# Minibinder mutations against a putative Se/S carrier protein-like domain

The target is a putative Se/S carrier protein-like domain-containing protein from Bacillota.

Target sequence: MKNYYCVLTFHNTHYALNTEKILKENHIPIKLMPVPRQVSSSCGIAAEFPCEDREMILKLCTEHHIEIDEIHKIQKQEKGNWFTKLMGTNS

Starting binder sequence: MSFEEMLELFREFYRLNRDLFKRLFGDVDSEEELERKAREWYDSQNGDNFAKFVRNLIKVLKQ

Structure prediction before any mutation:
């Protein structure tokens, strides 16, 4: 498990739902989520995915004529795990 | 926004479109499971973002 993940943003919720369906059908493990605090988006919905799948996702979006907004790399936050990260797992 | 307000939005979404709820959050078999799932999101410091996320989905579903 890496210390970061990637998010894909959308212009509206309809695109987000359609994209989630298509990417799951192509075995890309995405999960719809609230837009992270450091990302701005007009619809408030993002899709989390492993960053190594970025180029595959862009290819599928192009092939399926899916218009996405942006892709952002998000460092996993210490929100639910920050004391543990400081005390025991910092490397 | 309080957990109770966010939970009520979460319940409204579930009532509006149960199938979409299941696709986004997984299946829930009881009100207690639904509350537990909402609590987990609220406690993760994504609570305000979670409320915005649910509210935007509800808005689209009502249009």
């Amino acid at each position: 498990m890496k210390n970061y993940y990637c998010v894909l943003t959308f212009h509206n919720t309809h695109y987000a739902l359609n994209t989630e369906k298509i990417l799951k059908e192509n075995h890309i493990p995405i999960k719809l989520m609230p837009v992270p605090r450091q990302v701005s988006s007009s619809c408030g919905i993002a899709a989390e995915f492993p960053c190594e799948d970025r180029e595959m996702i862009l290819k599928l979006c192009t092939e399926h004529h899916i218009e996405i907004d942006e892709i952002h790399k998000i460092q996993k936050q210490e929100k639910g795990n920050w004391f543990t990260k400081l005390m025991g797992t910092n490397s | 926004m309080s957990f109770e307000e966010m939970l009520e939005l979460f319940r409204e979404f579930y009532r509006l479109n149960r199938d979409l709820f299941k696709r986004l959050f997984g299946d829930v078999d009881s009100e207690e499971e639904l509350e537990r799932k909402a609590r987990e999101w609220y406690d993760s410091q994504n609570g305000d973002n979670f409320a915005k996320f649910v509210r935007n989905l509800i808005k689209v579903l009502k249009q």

All structures and binding outcomes here are computed predictions, not measurements.

## The binder loop at position 46

The first candidate carries N46E in a loop of the starting binder, which has no reliable modelled placement and so no assignable contacts. Its predicted grip on the target is about the same as before. The placement stays uncertain, and the mutation is dropped.

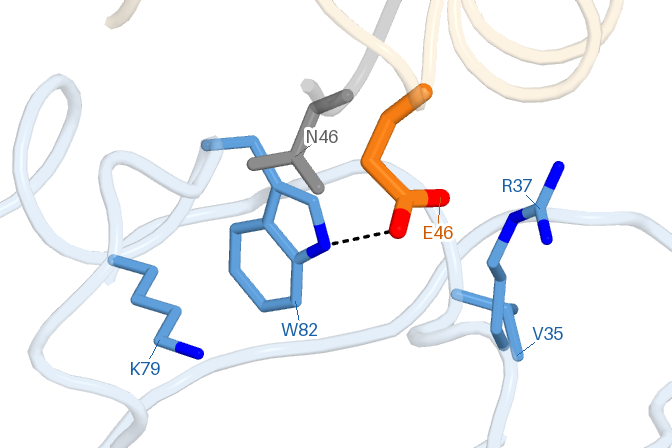
Binder N46E, with the old side chain in gray, the new in orange, and target V35, R37, K79 and W82 in blue. Only one of the repeated predictions is pictured each time, with dashes for its possible hydrogen bonds; a bond that most other predictions lack is treated as absent in the text.

If we introduce N46F at the same position, the prediction is far tighter binding. The binder now takes a defined position, with F46 against target M33, P34, V35, P36 and W82. An aromatic ring probably anchors it on this nonpolar patch as asparagine and glutamate cannot. This becomes the best design so far.

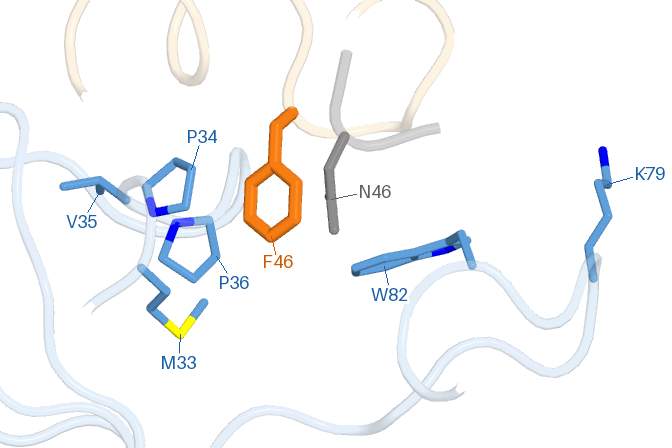
Binder N46F with target M33, P34, V35, P36 and W82.

## Binder helices 2 and 4 and loop position 27

R23I and F53Y come together. Binder R23 forms a salt bridge with target E20, near the like-charged K24, while binder F53 rests on target L32, M33, P34 and I45. Next to the best design so far, this candidate is predicted to bind far worse. It cannot be placed reliably. Losing the salt bridge or burying a hydroxyl could each be responsible.

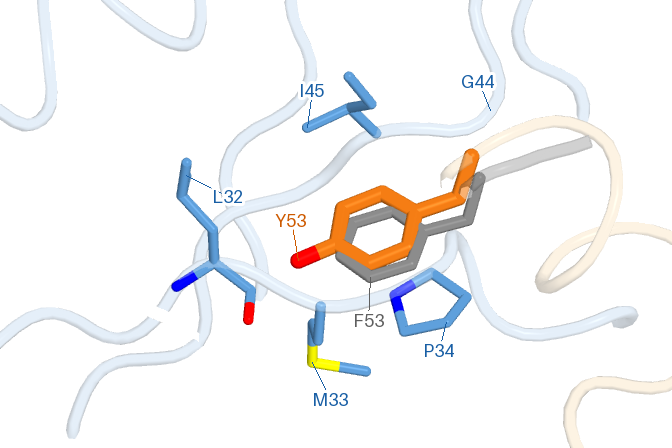
Binder F53Y with target L32, M33, P34 and I45.

D27E and K52R alter a loop residue and a helix 4 residue, neither in steady contact with the target. The candidate's predicted grip is tighter than before. Binder E27 still finds no lasting partner, while R52 grazes target S41, S42, C43 and G44. Arginine may suit this loop's polar backbone, although its effect is not isolated. Both mutations are carried forward.

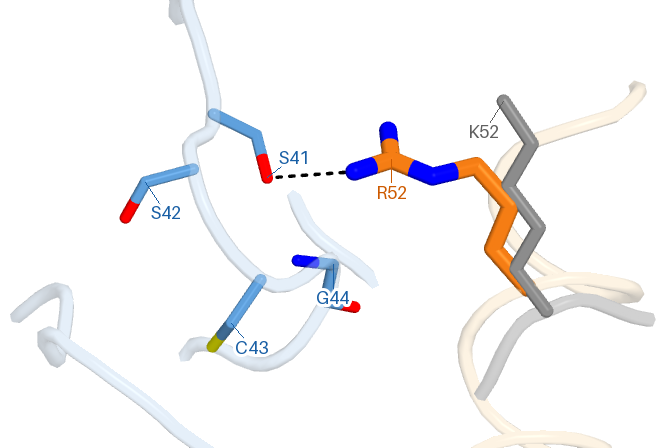
Binder K52R with target S41, S42, C43 and G44.

F53T replaces the ring lying against target L32, M33, P34 and I45. If we introduce it alone, we expect far looser binding. The binder loses its defined placement, probably because threonine is too small and polar to cover this hydrophobic surface. F53 is retained.

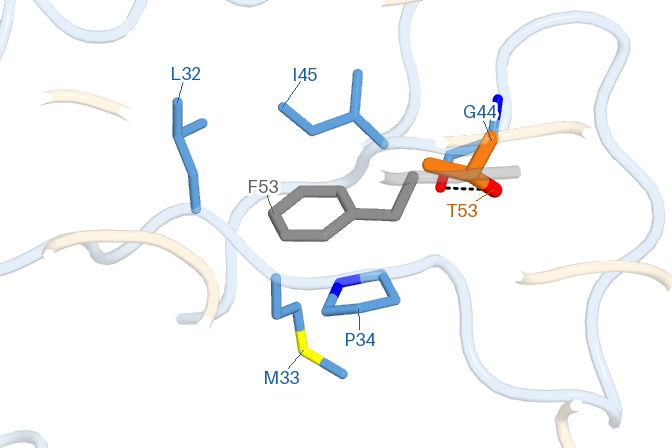
Binder F53T with target L32, M33, P34 and I45.

## Around target P34 and K85

W41F shrinks a helix 3 residue that touches target P34 and L86. Compared with the best design so far, the candidate binds far worse in the prediction. Binder F41 reaches only L86, and binder F50 also loses its contact with P34. The larger tryptophan, which is kept, seems to span these target residues and support neighboring packing.

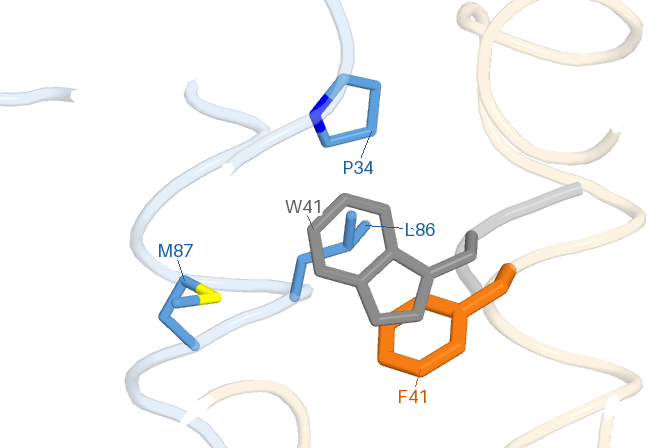
Binder W41F with target P34, L86 and M87.

N49G removes a helix 4 side chain that hydrogen-bonds to the backbone of target V35. The modelled grip is far looser than before. Binder G49 only brushes target P34, binder Q45 loses target R37 and W82, and binder F46 loses target V35. The missing bond and glycine's flexibility may unsettle the adjacent binder loop, and N49 stays.

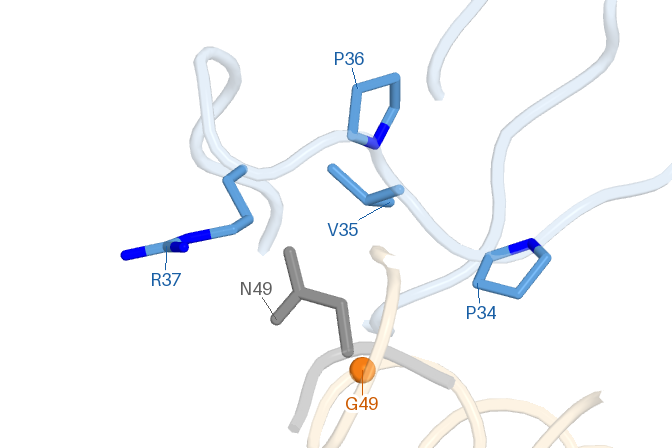
Binder N49G with target P34, V35, P36 and R37.

Binder E40, in helix 3, forms a salt bridge with target K85. If we introduce E40F, predicted binding becomes far looser. The ring lies against target K85 and L86, but this packing apparently cannot replace the charge pair. The mutation is discarded.

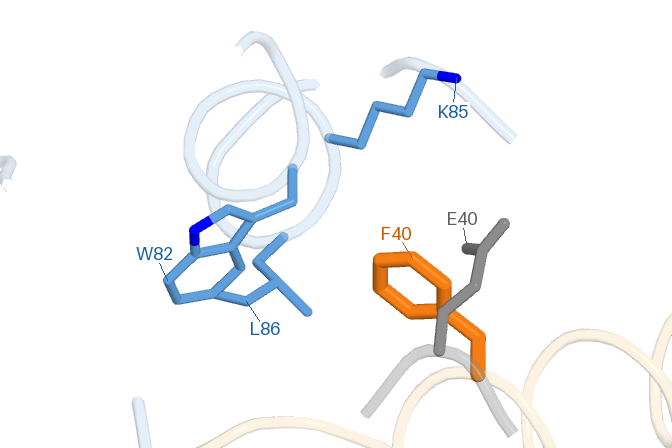
Binder E40F with target W82, K85 and L86.

F50A trims a helix 4 ring that sits on target P34. Next to the best design so far, the candidate is predicted to bind worse. A50 hardly reaches P34, and although binder L20 gains target L17, binder Q45 loses target W82 and binder F46 loses target V35 and P36. The ring, which is retained, probably helps hold the binder loop against the target.

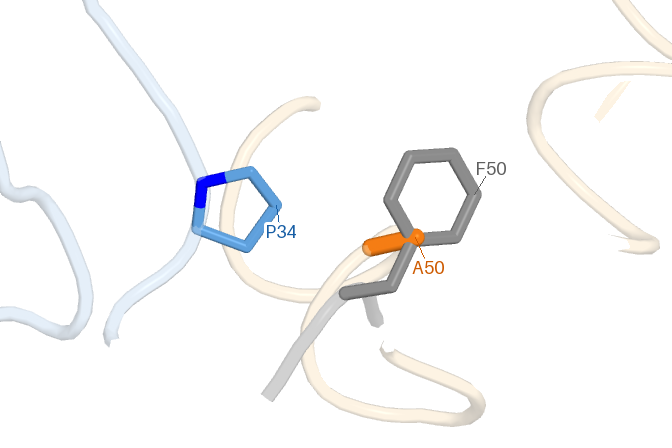
Binder F50A with target P34.

## Contacts along binder helices 2, 3 and 4

L24Y, at a helix 2 contact with target L32, is paired with F53T, at the contact with target L32, M33, P34 and I45. The candidate's computed grip is far looser than before, and no dependable placement emerges. F53T alone has a similar effect, so this says little about tyrosine beyond its failure to compensate. Neither mutation is kept.

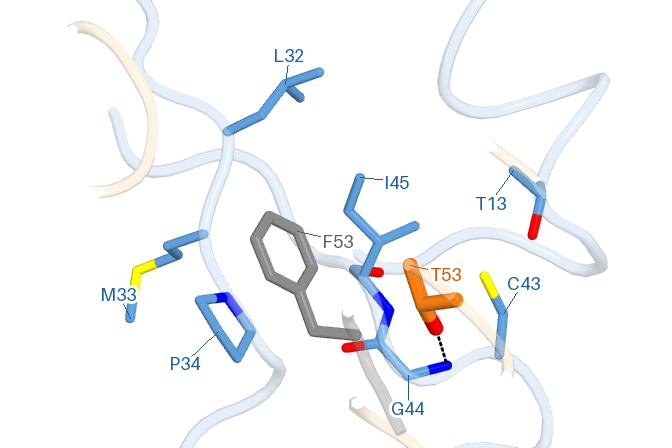
Binder F53T, from the candidate that also carries L24Y, with target L32, M33, P34 and I45.

E40W and R52T replace the salt bridge partner of target K85 and the arginine skimming target S41 through G44. If we introduce both, we expect looser binding. Binder W40 settles against target W82, and binder T52 only grazes target C43 and G44. The lost charge pair, the shorter reach at position 52, or both may explain this, and the pair is dropped.

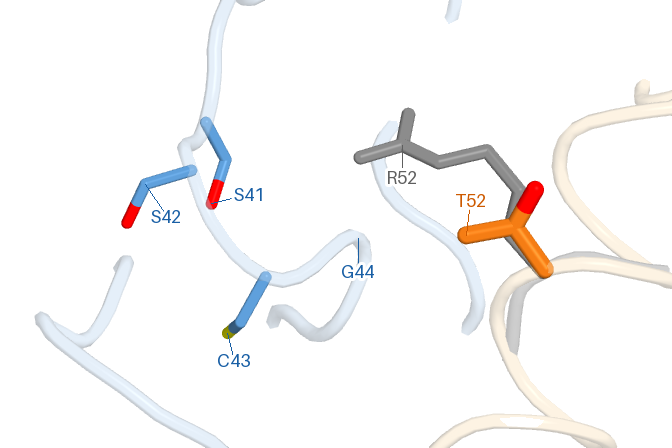
Binder R52T with target S41, S42, C43 and G44.

R23L and L57R change the partner of target E20 and a helix 4 leucine touching target L17 and I45. Against the best design so far, predicted binding is far worse, with no trustworthy placement. Removing a salt bridge and forcing a charge onto a nonpolar patch are both plausible causes. Neither mutation goes forward.

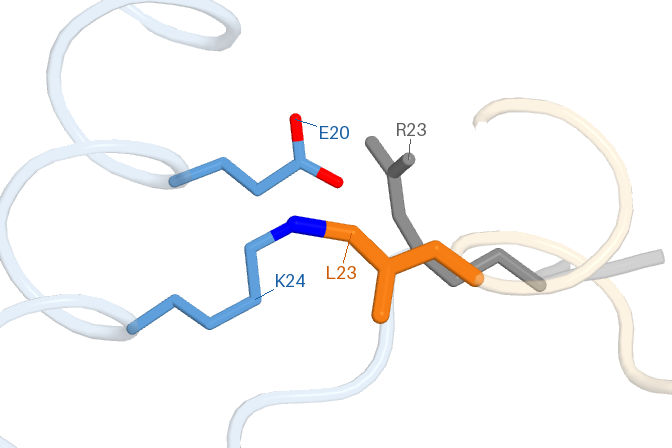
Binder R23L with target E20 and K24.

## The binder loop beside target R37

G47P alters a loop glycine in light contact with target R37. The candidate's predicted grip is far looser than before. Binder P47 has no steady contact, and binder W41, Q45 and F46 lose target L86, W82 and M33, respectively, although binder R23 gains target K24 and F46 gains R37. Proline's restricted backbone probably distorts the loop, and glycine stays.

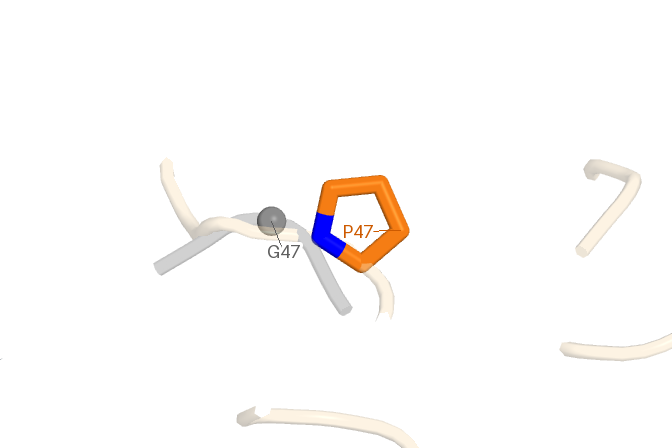
Binder G47P, with the old binder laid onto the new pose and no target residue near enough to draw.

Q45Y and F46L alter adjacent loop residues. Binder Q45 makes a backbone hydrogen bond to target R37 and touches target W82, while binder F46 covers target M33 through P36. If we introduce both, the prediction is far looser binding, without a reliable placement. Losing the ring at position 46 is a plausible cause, but the tyrosine may contribute. Both are rejected.

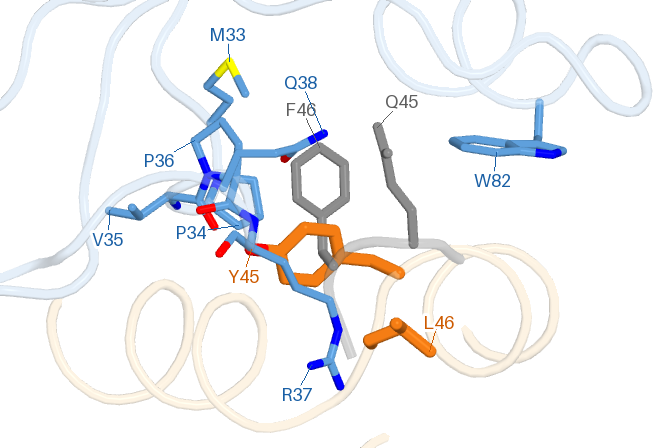
Binder Q45Y and F46L, laid onto the earlier design's pose, with target M33 through Q38 and W82.

Q45D changes only the glutamine that contacts target R37 and W82. This candidate and the best design so far are predicted to bind about equally well. D45 keeps the backbone hydrogen bond but loses W82, suggesting that this side-chain packing is dispensable or offset by a negative charge near R37. The mutation is not adopted.

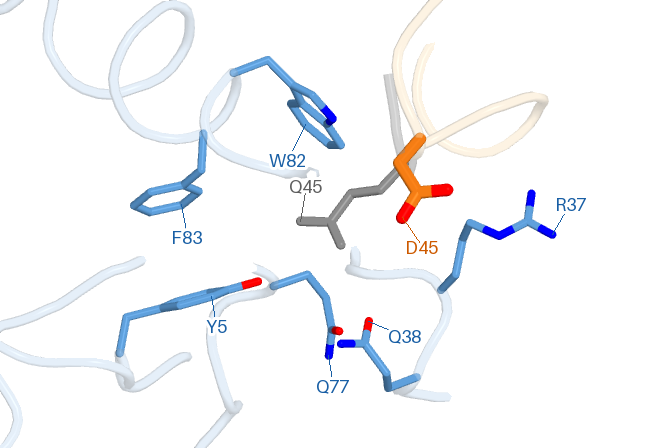
Binder Q45D with target R37, Q38, W82 and F83.

## Binder helix 2 at target L32

L24T puts a smaller, more polar residue where binder L24 meets target L32. The candidate's modelled grip is tighter than before. T24 still touches L32, while binder R23 gains packing against target K24 and binder R52 gains a hydrogen bond to the backbone of target S42. The smaller side chain may let the binder settle more closely, and the mutation is kept.

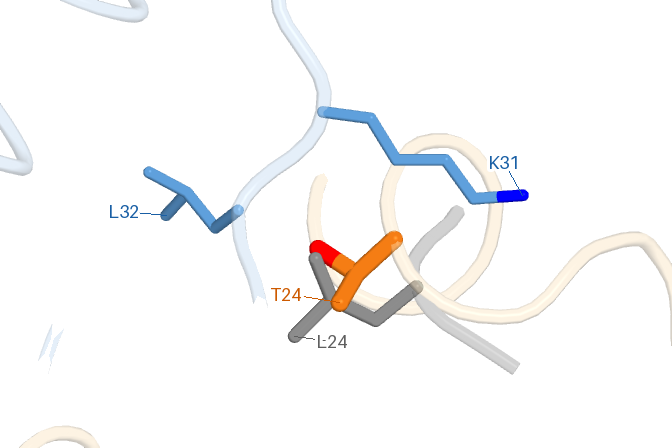
Binder L24T with target K31 and L32.

## The whole interface

The best design overall combines L24T, D27E, N46F and K52R. It is predicted to bind far better than the start, and its interface is modelled with confidence.

Final binder sequence: MSFEEMLELFREFYRLNRDLFKRTFGEVDSEEELERKAREWYDSQFGDNFARFVRNLIKVLKQ

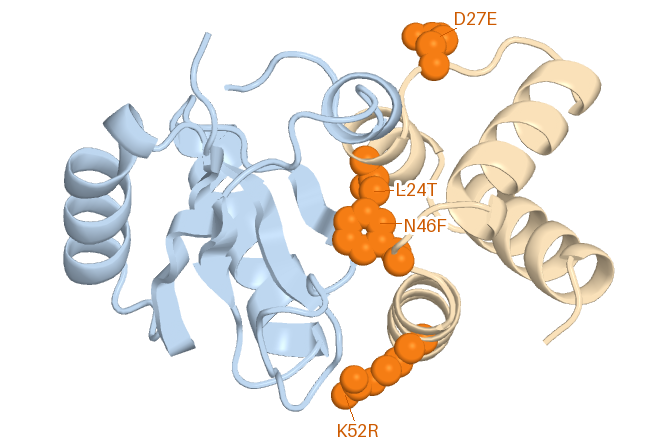
The final complex, with the target in pale blue, the binder in pale orange and side chains that differ from the start as orange spheres.

The predictions favor an aromatic core on the target's nonpolar surface around P34. Binder F46, W41, F50 and F53 all meet that proline, with F46 and W41 extending to the target helix bearing L86, and F53 to target L32 and I45. Binder L57 and V60 continue the packing to target L17, although neither is tested alone.

Around this core, the favored design reaches target backbone through binder N49 (to V35), R52 (to S41 and S42) and the untested N56 (to C43). Binder position 45 makes a backbone hydrogen bond to target R37 as either glutamine or aspartate. Binder E40 faces target K85, binder T24 rests on target L32, and binder R23 pairs with target E20, though its contribution is not isolated.

The predictions disfavor shrinking the core aromatics, removing the side chain at binder position 49, placing proline at 47, or exchanging the acid at 40 for a ring. Evidence from paired mutations also cautions, less firmly, against tyrosine at 53, arginine at 57 and nonpolar residues at 23.